Biochemist: The target is a ribosomal subunit interface protein from Mycoplasmatota, or possibly one domain of it: MNFTIRWKDCKKSDAIANHLQNKMDNFQDFHFVEDDGKVEIVYYAKQNKYTCRMNVHVKTKGIIRAEANAYDVITSINDCANKITDQLRRVKTQFKDR

The starting binder is a 124-residue nanobody, numbered sequentially along its chain: QVQLQESGGGLEQAGDSLRLSCAASGLTYNVPVAGWFRQAPGKEREFVAYISFSGKRTYYTNSVKGRFTISRDNAKNTVYLQMNSLKPEDTAVYYCARTKRSKYVEREELYIYWGQGTQVTVSS

Where do they meet?

Structural biologist: On a mostly polar, helical stretch of the target from D14 to D29, and on loop residues including M1, N2, V33 and D35. The binder's CDR1 lies near D14 and Q21, CDR2 follows the helix from N18 to D29, and CDR3 reaches the loops. All the structures and binding outcomes here are computer predictions, not measurements.

Biochemist: True or false: a candidate with R to Y at position 57 would outperform the starting binder.

Structural biologist: True, it is predicted to bind better. In CDR2, R57 hydrogen-bonds to the target's Q28. Y57 instead rests against D25 and Q28, and hydrogen-bonds to the D29 side chain and the backbone of D25 and D29. A ring with a hydroxyl probably suits this patch by combining packing with polar contacts. This becomes the best design so far.

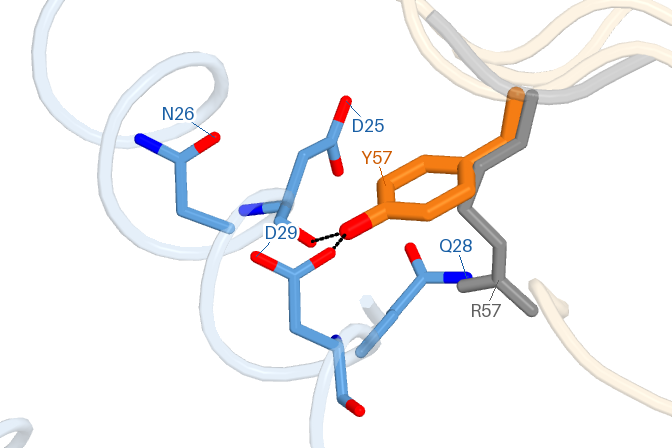
R to Y at position 57 near target D25, N26, Q28 and D29, with the old side chain gray, the new one orange and target residues blue. Here and below, any dashes link polar atoms that lie close in one sampled model; the text counts only contacts that most of the models share.

Biochemist: Does K to N at position 56 hurt binding?

Structural biologist: Yes, predicted binding falls sharply. K56 hydrogen-bonds to the target's N26 and forms a salt bridge with D29. Asparagine is shorter and neutral, so losing that charge pair is a likely cause, though the model cannot place this candidate reliably. K56 stays.

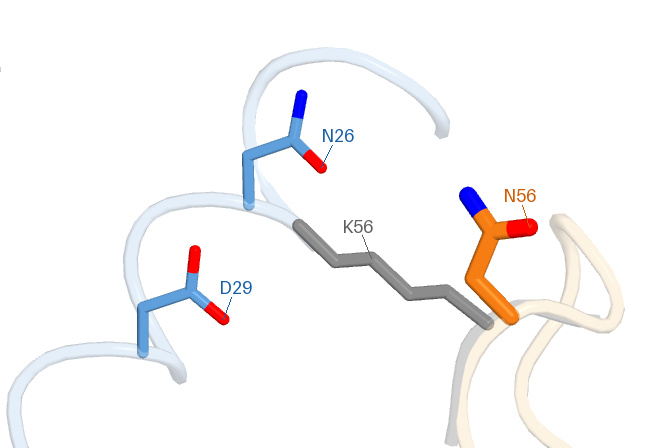
K to N at position 56, overlaid on the earlier pose, beside target N26 and D29.

Biochemist: Can a candidate with L to H at position 27, K to H at position 100 and K to R at position 103 out-bind the best design so far?

Structural biologist: Yes, in the model it can. H27 in CDR1 only grazes the target's D14, as leucine does, and H100 in CDR3 touches N2 more lightly than lysine. R103 keeps the hydrogen bond to V33's backbone and the packing on D35, and adds a backbone hydrogen bond to D35. That may help, but no mutation can be credited alone. All three carry forward.

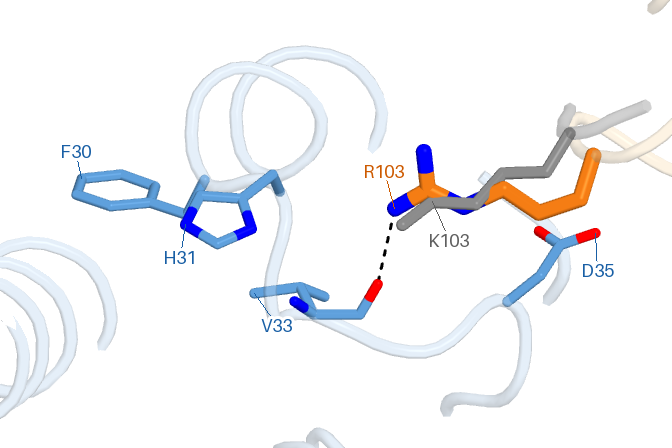
K to R at position 103, with target F30, H31, V33 and D35.

Biochemist: After S to N at position 54, how well does the binder bind?

Structural biologist: Much better than before, the model predicts. S54 hydrogen-bonds through its backbone to the target's D25. N54 keeps that bond, packs against N22 and D25, and hydrogen-bonds to N26 and the backbone of N22. Its longer amide side chain seems to bridge neighboring turns of the helix. The gain comes even though the binder's K56 loses its bond to N26 and R101 loses a salt bridge with D35. N54 joins the best design so far.

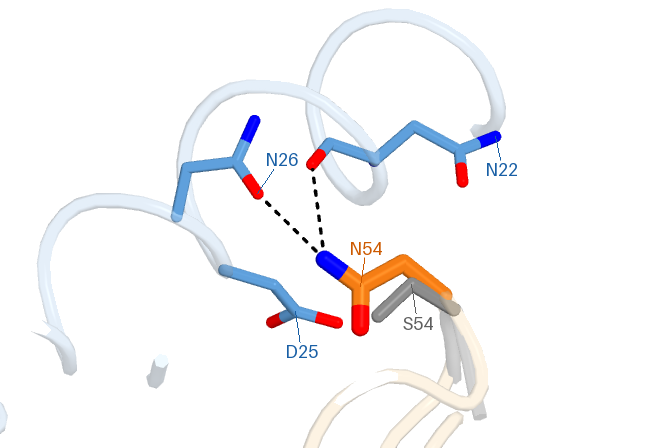
S to N at position 54, with target N22, D25 and N26.

Biochemist: True or false: H to R at position 27 would improve on the best design so far.

Structural biologist: False, the two are predicted to tie. Arginine turns a glancing contact with the target's D14 into a salt bridge. At the edge of the site, competition from water may leave that pairing worth little. H27 stays.

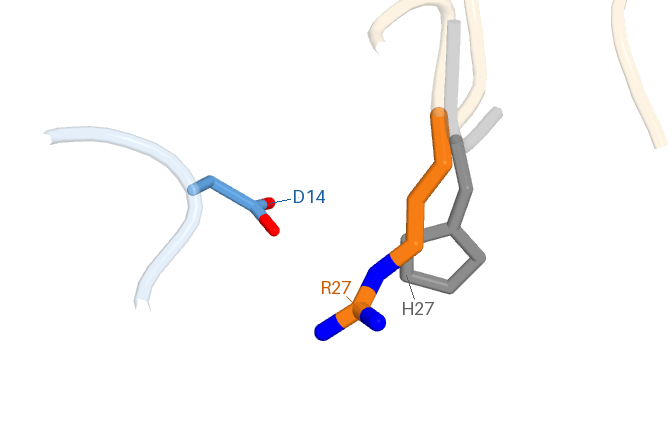
H to R at position 27, beside target D14.

Biochemist: Does F to I at position 53 weaken binding?

Structural biologist: Yes, the predicted loss is large. F53 lies against the target's N18, Q21 and N22, while its backbone hydrogen-bonds to D25. Isoleucine is also hydrophobic, yet gives no dependable complex. A broad, flat ring probably covers these side chains better than a branched one can.

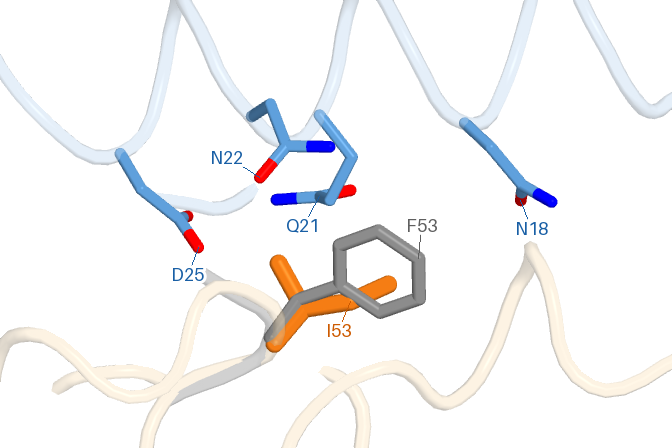
F to I at position 53, overlaid on the earlier pose, with target N18, Q21, N22 and D25.

Biochemist: Can F to H at position 53, N to T at position 54 and S to N at position 102 together beat the best design so far?

Structural biologist: No, the prediction falls far short, and the docking is uncertain. Histidine offers a smaller, more polar ring, and threonine lacks the amide that reaches toward the target's N22 and N26. In CDR3, asparagine replaces a serine that hydrogen-bonds to D35 through both backbone and side chain. Any of these could contribute.

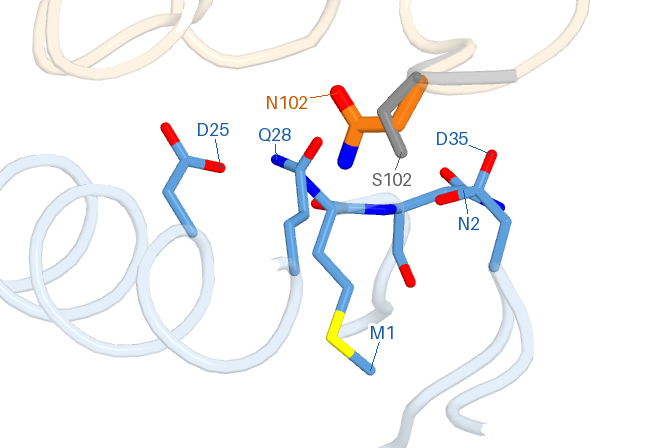
S to N at position 102, overlaid on the earlier pose, with target M1, N2, D25, Q28 and D35.

Biochemist: With only S to N at position 102, how does the binder fare?

Structural biologist: Its expected binding is much weaker. N102 keeps the backbone bond to the target's D35 and packs against Q28, but loses the side-chain bond to D35. CDR2 suffers too: N54 loses its bond to N22's backbone, and Y57 loses its packing on D25 and a bond it has by now to N26's backbone. The larger side chain may nudge the whole binder out of position.

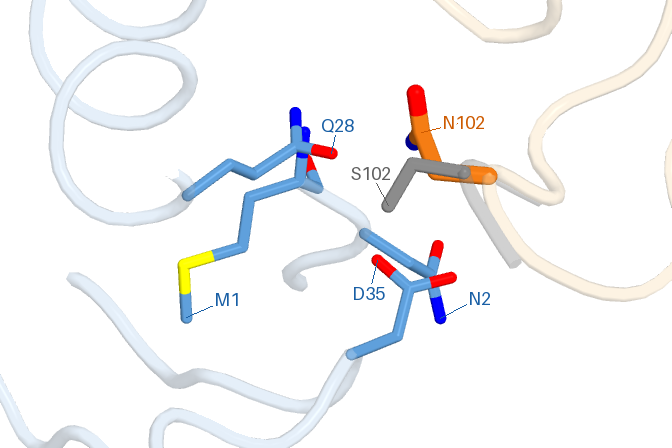
S to N at position 102, with target M1, N2, Q28 and D35.

Biochemist: True or false: K to S at position 56 would outdo the best design so far.

Structural biologist: False, it is predicted to do far worse, with no reliable placement. Here K56's contribution is its salt bridge with the target's D29. Serine, like asparagine, cannot supply it, which supports a need for reach and positive charge.

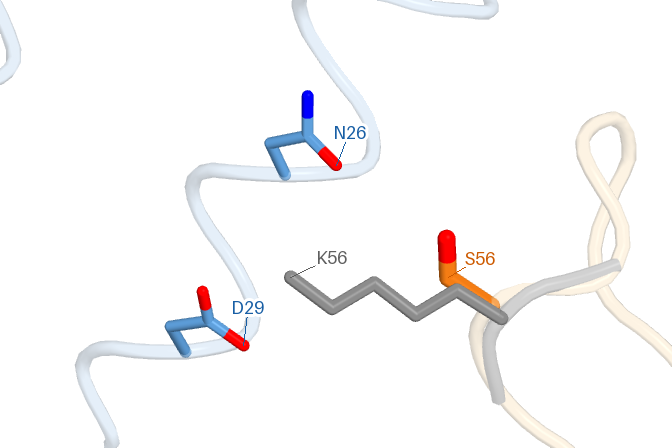
K to S at position 56, overlaid on the earlier pose, beside target N26 and D29.

Biochemist: Do H to L at position 27, N to S at position 54 and H to K at position 100 hurt binding?

Structural biologist: Yes, considerably, in the model. These restore starting residues, and contacts at 27 and 100 hardly change. S54 bonds to and packs against the target's D25 but misses N22 and N26. K56 regains its bond to N26, while Y57 loses its bond to that residue's backbone. Position 54 is the likeliest cause, given the large predicted gain from asparagine alone.

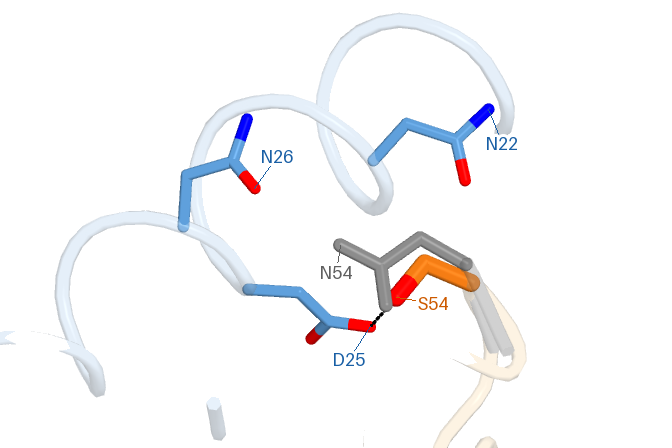
N to S at position 54, with target N22, D25 and N26.

Biochemist: Can Y to P at position 57 out-bind the best design so far?

Structural biologist: No, it is predicted to lag far behind, and its position on the target is unresolved. Y57 packs along the target's D25, N26 and Q28 and hydrogen-bonds to D29 and the helix backbone. Proline has neither the aromatic ring nor the hydroxyl, and may also distort CDR2.

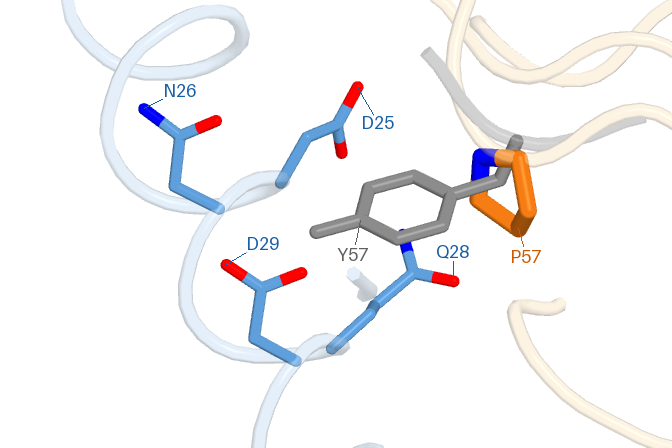
Y to P at position 57, overlaid on the earlier pose, with target D25, N26, Q28 and D29.

Biochemist: After S to R at position 102, how well does it bind?

Structural biologist: Far less well, by prediction, and no convincing arrangement emerges. A positive charge near the target's D35 sounds attractive, but serine already bonds to it at close range. Arginine is probably too large for that space.

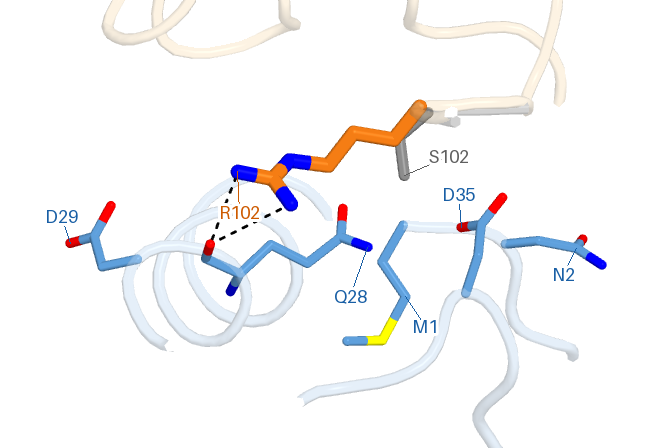
S to R at position 102, with target M1, N2, Q28, D29 and D35.

Biochemist: True or false: N to K at position 54, H to T at position 100 and S to Y at position 102 would make a stronger binder.

Structural biologist: False, the model rates it much weaker and cannot settle on a complex. Lysine removes the amide at 54, threonine replaces a ring now resting on the target's N2, and tyrosine puts bulk beside D35. Their effects cannot be separated.

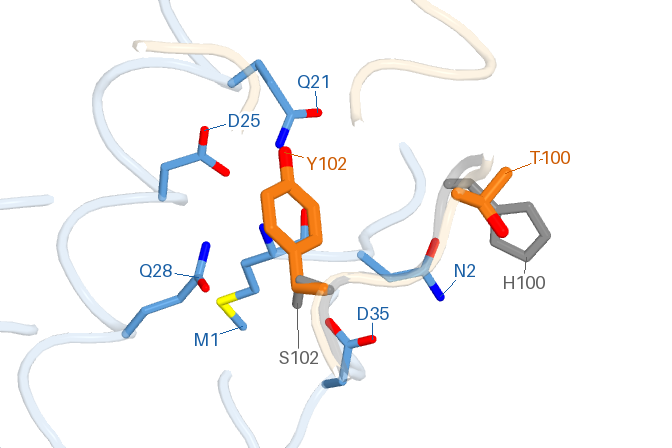
S to Y at position 102 and H to T at position 100, overlaid on the earlier pose, with target M1, N2, Q21, D25, Q28 and D35.

Biochemist: Does S to H at position 52 harm binding?

Structural biologist: Yes, predicted binding drops steeply, leaving no trustworthy pose. S52 in CDR2 only brushes the target's D25 and Q28, so lost contacts explain little. A ring may crowd the helix or disturb the loop carrying F53 and N54.

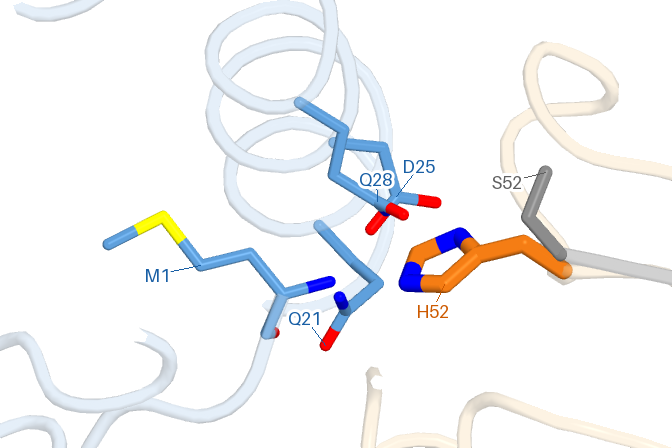
S to H at position 52, overlaid on the earlier pose, with target M1, Q21, D25 and Q28.

Biochemist: Can Y to F at position 29, Y to R at position 57 and S to M at position 102 beat the best design so far?

Structural biologist: No, this candidate is computed to be far weaker, with an uncertain pose. The binder's Y29, which packs on the target's D14, loses its hydroxyl. Position 57 returns to the less favored arginine, and methionine cannot reproduce serine's side-chain bond to D35. With those two changes present, the result says little about F29.

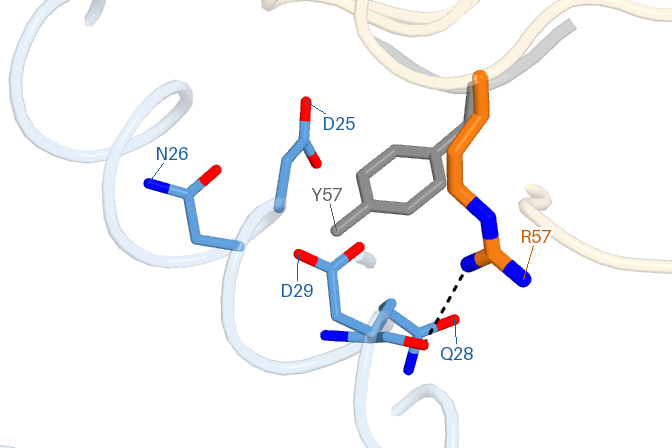
Y to R at position 57, with target D25, N26, Q28 and D29.

Biochemist: After Y to I at position 50, how well does it bind?

Structural biologist: Much less well, according to the model, which finds no secure placement. Y50 makes only faint contact with the target's Q28, so the contacts do not explain this. Its ring may support the binder's own loops.

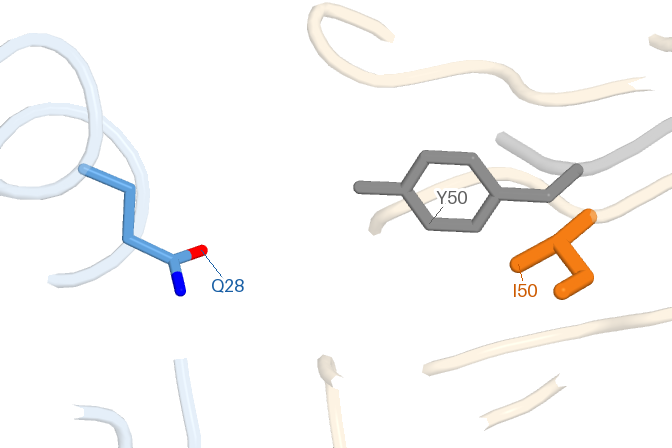
Y to I at position 50, beside target Q28.

Biochemist: True or false: S to R at position 52, N to Y at position 54 and Y to R at position 57 would outperform the best design so far.

Structural biologist: False, it is expected to underperform badly, and cannot be docked with confidence. It adds bulk at 52 while removing the amide and the ring that hold the target's helix from N22 to D29. Extra positive charge near D25 and D29 apparently does not compensate.

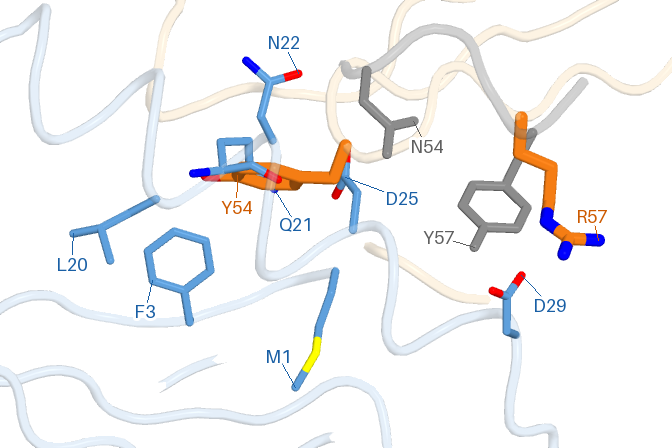
N to Y at position 54 and Y to R at position 57, overlaid on the earlier pose, with target N22, D25, D29 and nearby residues.

Biochemist: Do K to R at position 56, Y to N at position 57 and S to W at position 102 hurt binding?

Structural biologist: Yes, the predicted penalty is heavy and the pose unreliable. Arginine keeps the charge that pairs with the target's D29, but N57 gives up the ring and W102 brings great bulk near D35. Whether arginine alone would serve at 56 remains open.

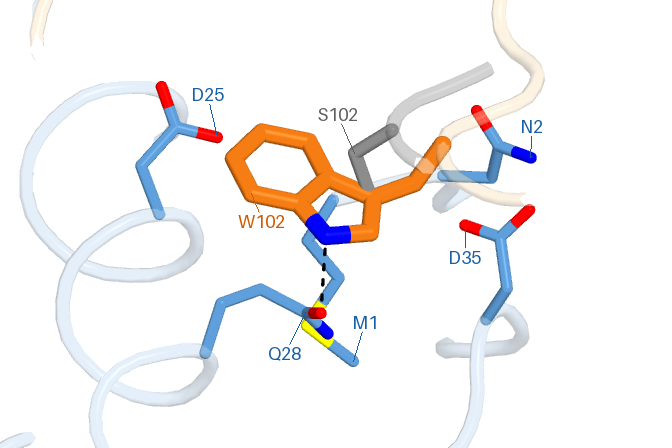
S to W at position 102, with target M1, N2, D25, Q28 and D35.

Biochemist: Can F to V at position 53, Y to H at position 57 and S to R at position 102 out-bind the best design so far?

Structural biologist: No, it falls well short in the prediction, again without a clear pose. Valine and histidine offer the target's helix less surface than the residues they replace. R102 alone already brings a large predicted loss, so their share is unknown.

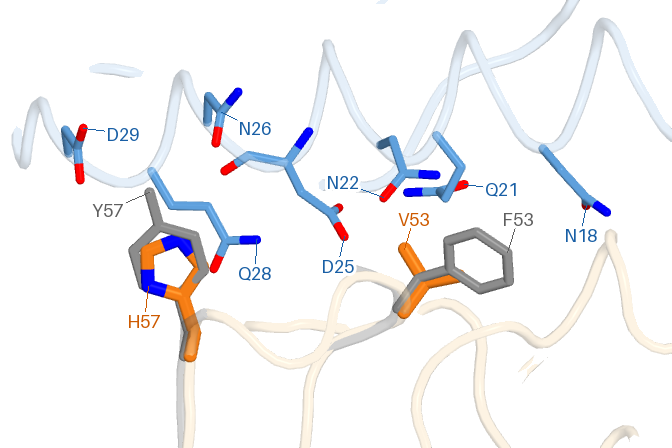
Y to H at position 57 and F to V at position 53, overlaid on the earlier pose, with target N18, Q21, N22, D25, N26, Q28 and D29.

Biochemist: Which design comes out best overall?

Structural biologist: The one carrying H27, N54, Y57, H100 and R103. Its interface is confidently modelled, and it is predicted to bind far better than the start: QVQLQESGGGLEQAGDSLRLSCAASGHTYNVPVAGWFRQAPGKEREFVAYISFNGKYTYYTNSVKGRFTISRDNAKNTVYLQMNSLKPEDTAVYYCARTHRSRYVEREELYIYWGQGTQVTVSS

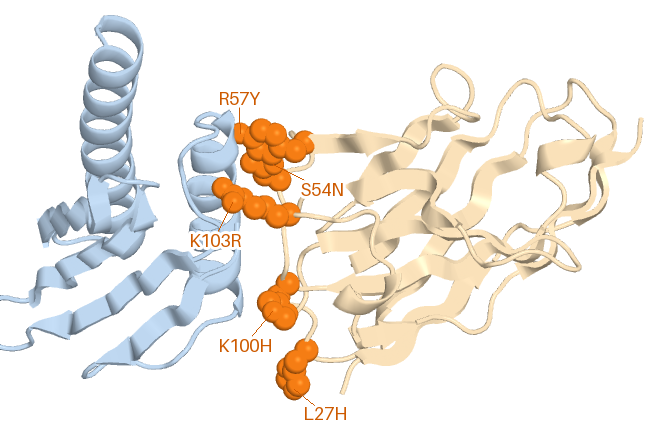
The whole final complex, with the target pale blue, the binder pale orange and side chains that differ from the start as orange spheres.

Biochemist: What does this target want from a binder?

Structural biologist: The predictions favor a close CDR2 fit along the helix: a flat aromatic ring at 53 against the target's N18, Q21 and N22, an asparagine at 54 bridging N22 to N26, a lysine at 56 paired with D29, and a tyrosine at 57 packing and hydrogen-bonding from D25 to D29. In CDR3, they favor a small serine at 102 bonded to D35, with R103 beside V33 and D35, though that arginine's own benefit is not isolated.

They argue against larger side chains at 52 or 102, short neutral ones at 56, and giving up the aromatic rings at 50, 53 or 57. An added salt bridge from position 27 brings no predicted gain. Despite the site's acidic residues, shape and well-placed hydrogen bonds appear to matter more than extra positive charge.